# A nanobody against the strands of an EssD-like domain

An exposed β-sheet crowded with charged side chains poses an awkward chemical problem: a binder must displace water from polar groups while finding enough nonpolar surface to lie against. This site on the Type VII secretion system protein EssD-like domain-containing protein of Rathayibacter toxicus mixed acidic and basic residues with scattered aliphatic and aromatic ones.

Target sequence: MAGEFDYIYTTDANGFISRFHADELHLTERDERLRHNPNTPGKEPDDHAGHLAGDRFGGSPDLDNLVSQLKDVNLSKYKKIENEWARALDPKQPGGPKKVEVDVKITNDPATGRPIEFQVEYKIGEDYFKKTIPNS

Starting nanobody (VHH): QVQLVESGGGLVQVGGSLRLSCVVSGSIIYIFDFGWYRQAPGKRREMVADISRLGFTEYAGSVKGRFTISRDNAKKTSYLQMNNVKPEDTGVYYCRLESFGDYWGQGTQVTVSS

Folding the sequences together gives this model.
Amino acid sequence: MAGEFDYIYTTDANGFISRFHADELHLTERDERLRHNPNTPGKEPDDHAGHLAGDRFGGSPDLDNLVSQLKDVNLSKYKKIENEWARALDPKQPGGPKKVEVDVKITNDPATGRPIEFQVEYKIGEDYFKKTIPNS
Amino acid sequence: QVQLVESGGGLVQVGGSLRLSCVVSGSIIYIFDFGWYRQAPGKRREMVADISRLGFTEYAGSVKGRFTISRDNAKKTSYLQMNNVKPEDTGVYYCRLESFGDYWGQGTQVTVSS
Repeated sequence: MAGEFDYIYTTDANGFISRFHADELHLTERDERLRHNPNTPGKEPDDHAGHLAGDRFGGSPDLDNLVSQLKDVNLSKYKKIENEWARALDPKQPGGPKKVEVDVKITNDPATGRPIEFQVEYKIGEDYFKKTIPNS
Repeated sequence: QVQLVESGGGLVQVGGSLRLSCVVSGSIIYIFDFGWYRQAPGKRREMVADISRLGFTEYAGSVKGRFTISRDNAKKTSYLQMNNVKPEDTGVYYCRLESFGDYWGQGTQVTVSS
């Protein structure tokens, strides 16, 4: 477990991070972005060191929570899903905040450790969602 | 040590029903996914059903609509409800567990007779 909460991060047989899991995702009141290691496995010129759980959820700033994401994936596709989680957790939303469970599976290039694909499953209240995001 | 104990196998008539159980015992930190696989004589082991930690299910086309996978996280147990069984469902059924690695049960025999 790593980061501010009891989140689970696992690795594949090659030691590359392959799964992020939160039984209950939390929204933090952290105002400052934590510094993080930009040198993620298999990083290519158009990649970011992207968080599996961003700072607003209390995710670890270390490499156990960081992967090489294509810039568009990081800034648009993955962030859009994180925004859904943040809205659901917002205590000011009508009907109150909802519990968010998250499970992200990562398929990595076995030679480089760069993610090929993210399978993002999450539950908001009683509603289930699954999104598959290619890292291309 | 982690052990998976399947039960509920046996002889069932065509069109009948059977419920398999897989109970996880031993020192296990966390259970992610359960799966059920089967192997008929002379054939490769094949996926029958999977259930994710959050409850998403997938089924082999040959069993969809007839079989239902479920899980009870408090009991560390997965179930496979087999309805309207066919002769081609005969085989050894294996439970699979993902928990910081893969674990497999010993298998339970299901035999469908006319």

Every binding outcome here came from scoring the interface of a predicted structure, so neither structures nor outcomes were measured. Residues were numbered sequentially along each chain, not by an antibody scheme. Each candidate was made from, and compared with, the baseline, meaning the best design so far.

## The aromatic residues of CDR1 and CDR2

F32I, in the binder's CDR1, sent computed binding sharply down. Phe32 had rested against Thr10, Arg19 and His21 on the target's strands, whereas the isoleucine candidate could not be placed reliably. Hydrophobicity alone was apparently no substitute for a flat ring.

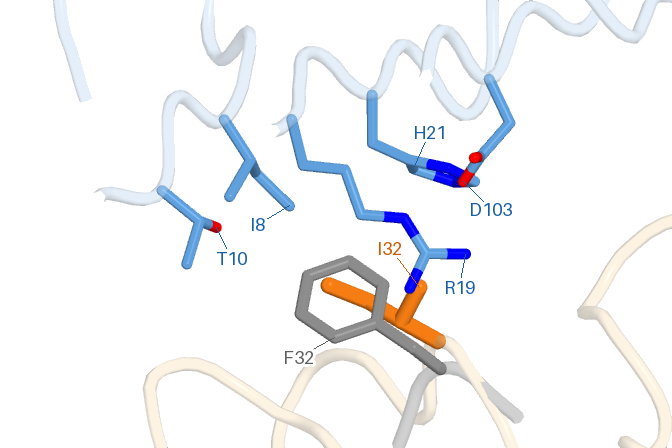
F32I near target Thr10, Arg19 and His21, with the old side chain gray, the new one orange and target residues blue. Here and below, any dashes link polar atoms that lie close in one sampled model; the text goes by what most predictions agree on, which may be fewer bonds.

With F32Q, the nanobody underperformed in silico. Glutamine offered a flexible polar amide in place of the ring's broad face. No dependable pose emerged, so lost packing was only a plausible explanation.

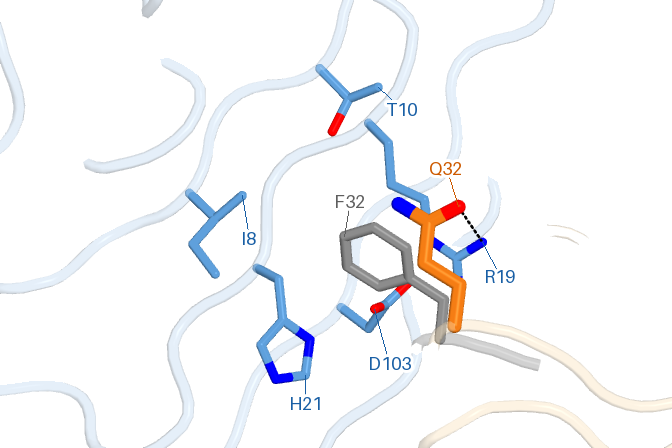
F32Q beside target Ile8, Thr10, Arg19 and His21.

The predicted effect of F32D was strongly negative. Aspartate could in principle have paired with target Arg19, but the binding geometry was left uncertain. A small, well-hydrated carboxylate was probably a poor cover for the patch beneath Phe32.

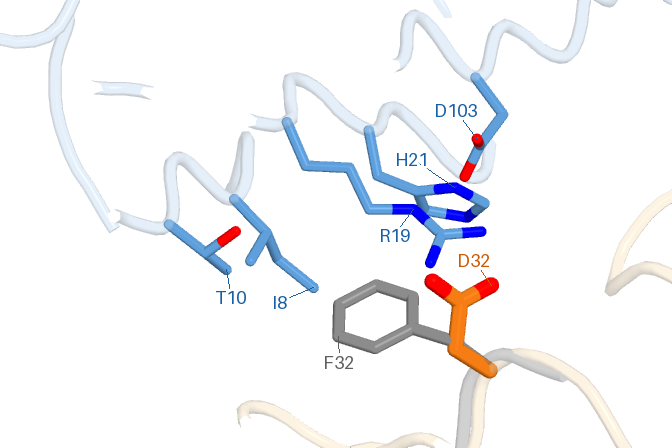
F32D laid onto the baseline pose, with target Thr10, Arg19, His21 and Asp103.

In CDR2, F56E was predicted to impair binding severely. The binder's Phe56 had lain across target Glu121, Tyr128, Phe129 and Lys130. The candidate had no trustworthy pose; glutamate may have both sacrificed that packing and repelled Glu121.

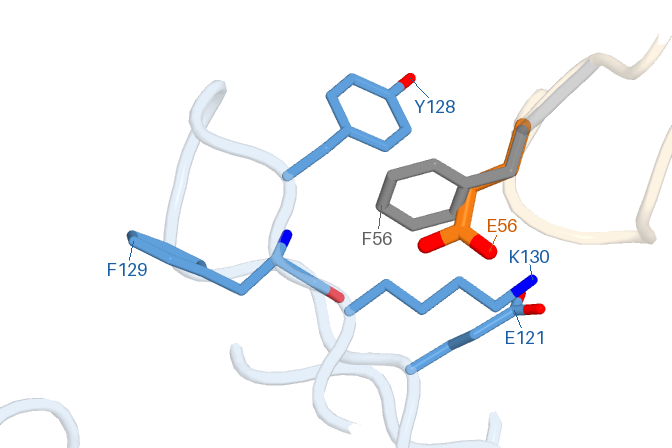
F56E superimposed on the baseline pose, near target Glu121, Tyr128, Phe129 and Lys130.

## Around the target's Arg19

E98T, in CDR3, left computed binding about the same and was not kept. Glu98 had formed a salt bridge with target Arg19, which threonine only grazed. The binder's Tyr30 lost its hydrogen bonds to target His21 and Asp23 and its packing against His21, while neighbouring Ile31 settled against target Ile8, Arg19 and His21. These changes may have offset one another.

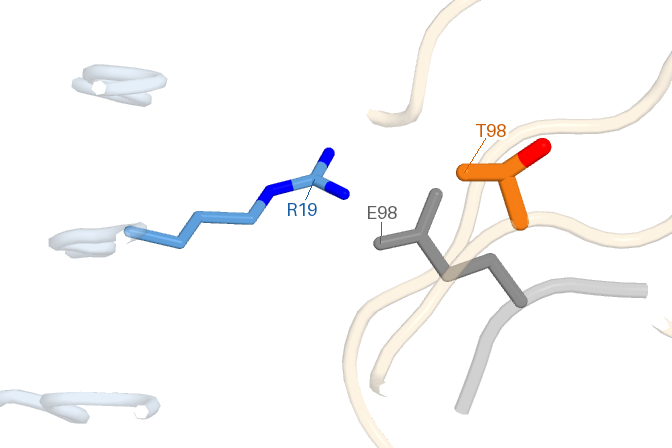
E98T shown with target Arg19.

The CDR1 substitution D33Q was roughly level by the score, so the baseline stood. Asp33 had made salt bridges with target Arg19 and Lys105, whereas glutamine held no persistent contact. The binder's Glu98 picked up a bridge to Lys105, which possibly compensated.

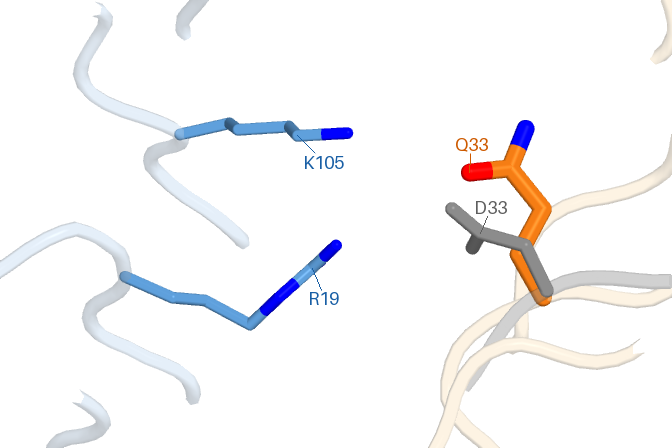
D33Q with target Arg19 and Lys105.

F32H proved inferior by the score. Histidine still lay against target Arg19 and hydrogen-bonded to Thr10, but the contact with His21 disappeared, as did the packing of binder Tyr30 against target Asp23. The smaller, more polar ring seemed to replace phenylalanine only in part.

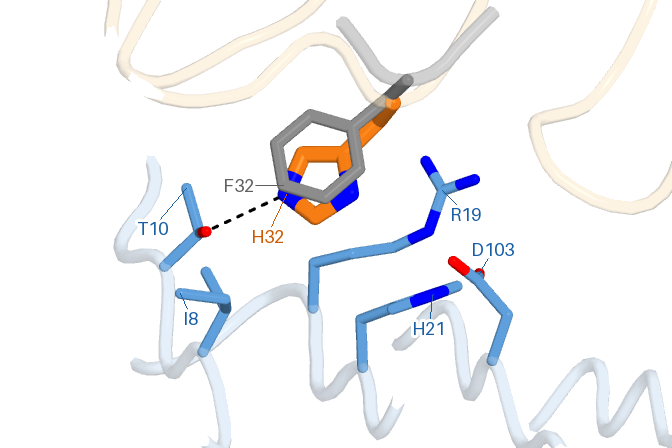
F32H among target Ile8, Thr10, Arg19 and His21.

## CDR2 and the acidic side of the sheet

Computed binding went far down with F56D. No reliable arrangement replaced the ring's contacts with target Glu121 and Tyr128 through Lys130. As with glutamate, the likely costs were lost nonpolar surface and a negative charge near Glu121.

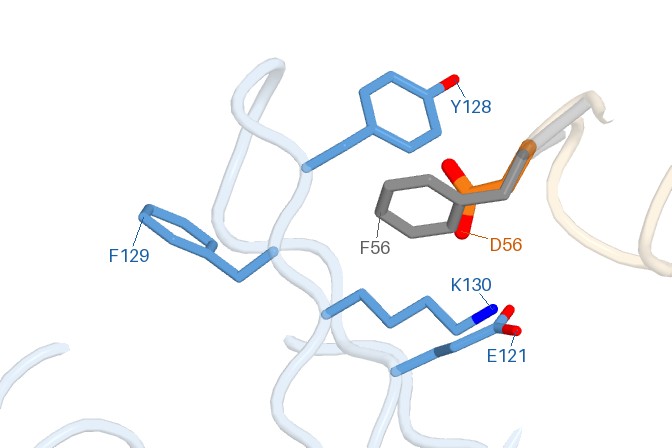
F56D laid onto the baseline pose beside target Glu121, Tyr128, Phe129 and Lys130.

L54K underperformed by a wide margin in silico. The binder's Leu54 had nestled against target Glu101, Glu121 and Tyr122, and the lysine candidate could not be positioned with confidence. Despite the nearby acids, this spot appeared to suit a compact hydrocarbon, perhaps because glutamates also offer methylene groups for packing.

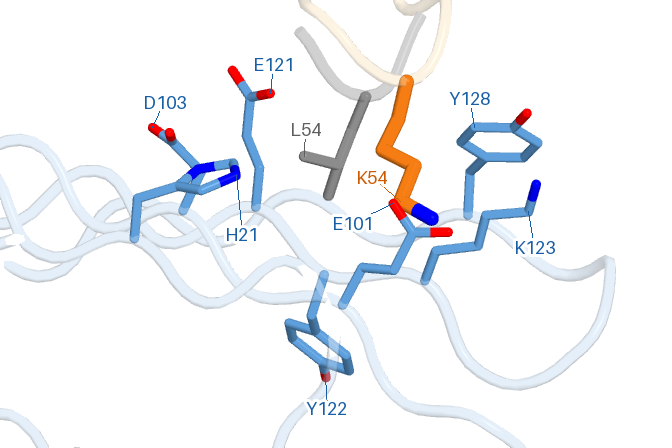
L54K overlaid on the baseline pose, with target Glu101, Glu121 and Tyr122.

For R53T, the predicted effect was heavily negative. The binder's Arg53 had leaned on target His21, and the threonine candidate yielded no credible pose. A short side chain might have lacked the reach, and a positive charge near target Asp23 and Asp103 may also have mattered.

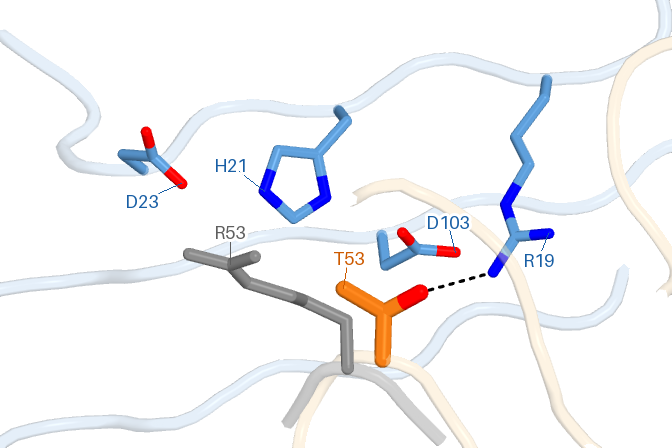
R53T near target Arg19, His21, Asp23 and Asp103.

## The CDR3 and CDR1 loops

E98D outperformed the baseline in silico and was carried forward. Aspartate kept the charge on a side chain one methylene shorter, yet the salt bridge to target Arg19 dwindled to a glancing contact in this model. The contacts did not explain the gain.

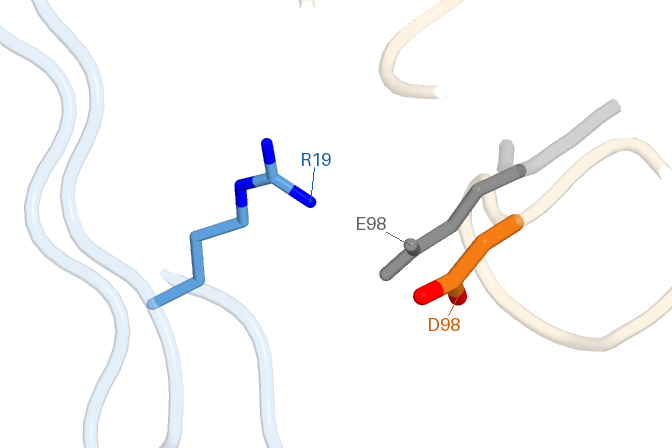
E98D alongside target Arg19.

On the Asp98 baseline, D33N was predicted to impair binding greatly. The neutral amide only brushed target Arg19 and Lys105, where Asp33 had bridged both. Salt bridges from binder Arg53 to target Asp23 and from binder Glu58 to target Lys130 appeared, with a backbone hydrogen bond between binder Leu54 and target Tyr128. Unlike in the D33Q candidate, residue 98 did not take over Lys105, perhaps because aspartate was too short.

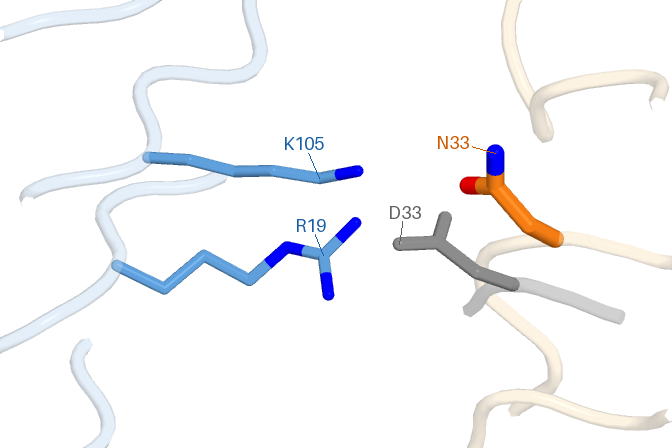
D33N beside target Arg19 and Lys105.

I29R, in CDR1, made computed binding go up and joined E98D in the baseline. Neither isoleucine nor arginine engaged the target consistently, so direct contacts gave no explanation. Longer-range attraction to the target's acidic residues was one possibility.

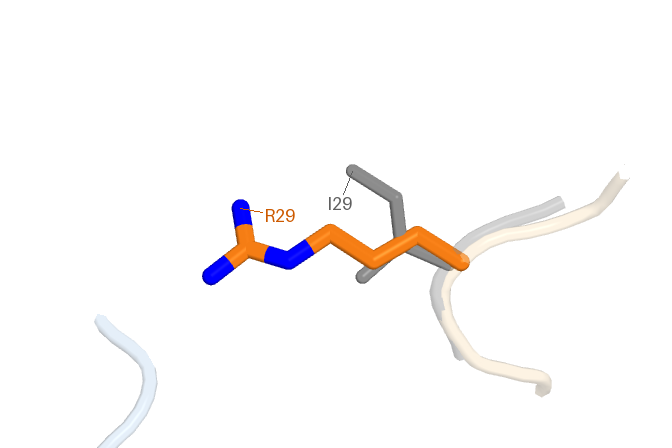
I29R, with no target residue near enough to be drawn.

The F32L candidate was inferior to this new baseline by the score. Phe32 now spanned target Ile8, Thr10, Arg19 and His21, but leucine reached only the latter two. In the binder, Tyr30 lost its hydrogen bonds and Arg53 left target His21 for a salt bridge with Glu101, while Arg29 paired with target Asp6. The added ion pairs apparently did not make up for these losses.

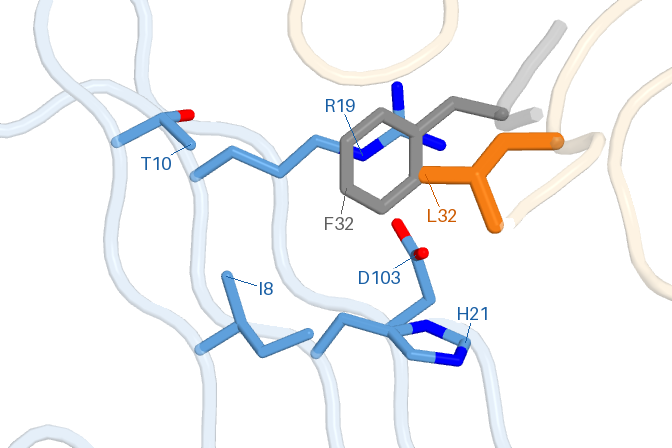
F32L with target Ile8, Thr10, Arg19 and His21.

D33Y had a large negative predicted effect. A bulky neutral ring replaced the carboxylate that had paired with target Arg19 and Lys105, and no convincing pose was found. Lost charge and crowding were both possible causes.

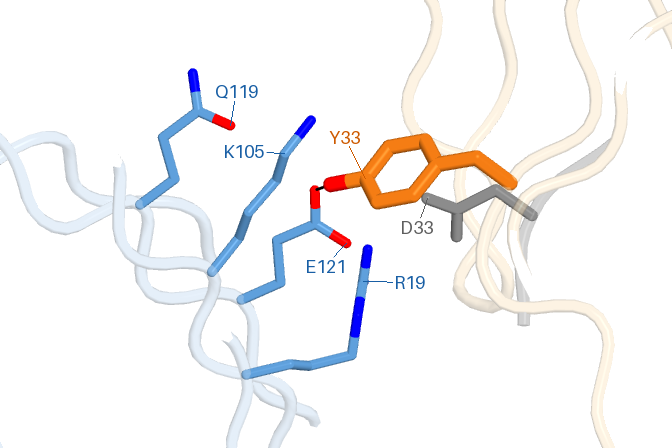
D33Y near target Arg19, Lys105, Gln119 and Glu121.

With D33T, computed binding went steeply down. Threonine formed neither salt bridge and scarcely reached target Arg19, while binder Phe56 came away from target Tyr128 and Phe129. The binder's Arg53 and Leu54 gained the same bonds as with D33N, again apparently too little to offset leaving Lys105 without an acidic partner.

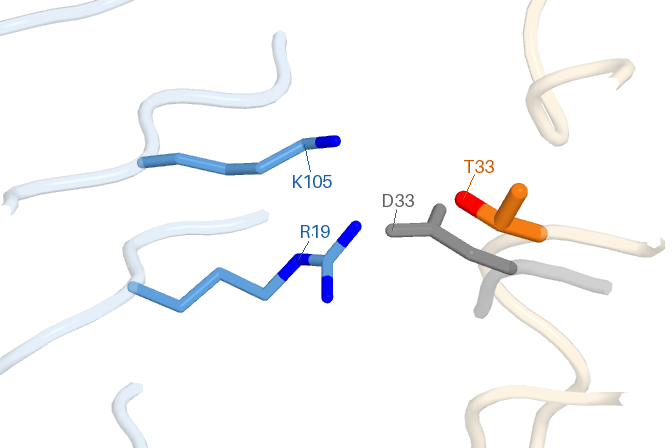
D33T shown with target Arg19 and Lys105.

## CDR2 against the target's Tyr128

F56W was predicted to impair binding. Tryptophan stayed against target Tyr128 and Lys130 and added a backbone hydrogen bond to Tyr128, but gave up Glu121 and Phe129. Elsewhere, binder Arg53 bridged to target Asp23 and binder Leu54 met target Val102, suggesting that the larger ring had shifted the loop.

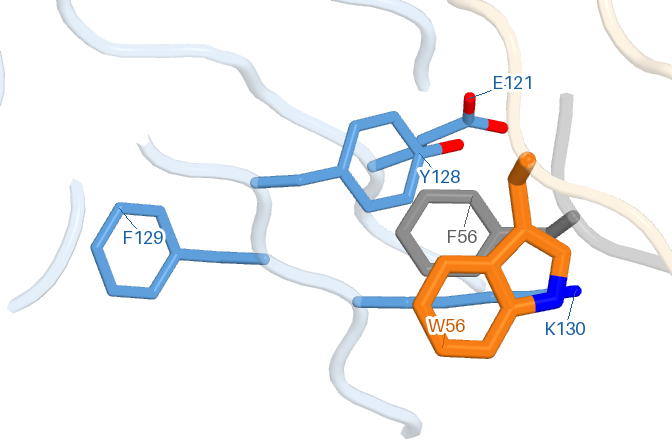
F56W among target Glu121, Tyr128, Phe129 and Lys130.

L54F underperformed the baseline in silico. Phenylalanine touched the same target residues as leucine did in the baseline: Glu101, Glu121, Tyr122, Lys123 and Tyr128. Farther away, binder Phe32 lost target Ile8 and Thr10, and binder Tyr30 its hydrogen bond to target His21. Although binder Arg53 gained a bridge to target Glu101 and binder Phe100 reached target Arg19 and His21, the extra bulk may have tilted CDR1 out of position.

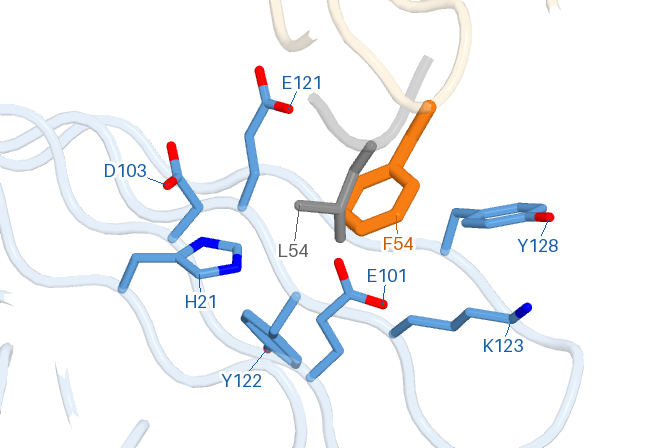
L54F beside target Glu101, Glu121, Tyr122, Lys123 and Tyr128.

## The whole interface

The best design was I29R+E98D, far superior to the start by the score. Its interface was predicted with moderate confidence, and in this model binder Asp98 did form a salt bridge with target Arg19.

Final sequence: QVQLVESGGGLVQVGGSLRLSCVVSGSIRYIFDFGWYRQAPGKRREMVADISRLGFTEYAGSVKGRFTISRDNAKKTSYLQMNNVKPEDTGVYYCRLDSFGDYWGQGTQVTVSS

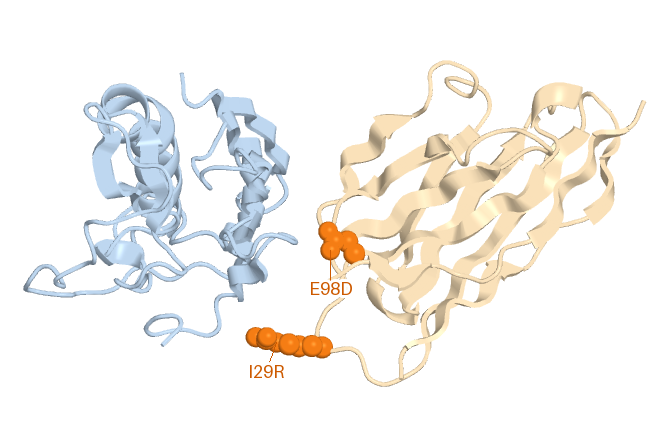
The final complex, with the target pale blue, the binder pale orange and the I29R+E98D side chains as orange spheres.

The predictions favored two packing patches supported by charge pairs. One called for phenylalanine at binder position 32, over target Ile8, Thr10, Arg19 and His21. The other called for leucine at 54 and phenylalanine at 56, around target Glu121 and Tyr128. Aspartate at 33 served target Arg19 and Lys105, and arginine was preferred to threonine at 53. Aspartate at 98 and arginine at 29 were also favored, for unclear reasons. The binder's Tyr30, Ser52, Glu58 and Phe100 made further contacts but were never varied.

The predictions argued against aliphatic or polar replacements at 32, lysine at 54, acids at 56, and bulkier rings at either 54 or 56, even when new contacts appeared. They also disfavored removing the charge at 33, tolerated only with glutamine, in a design where another binder acid reached the target's Lys105.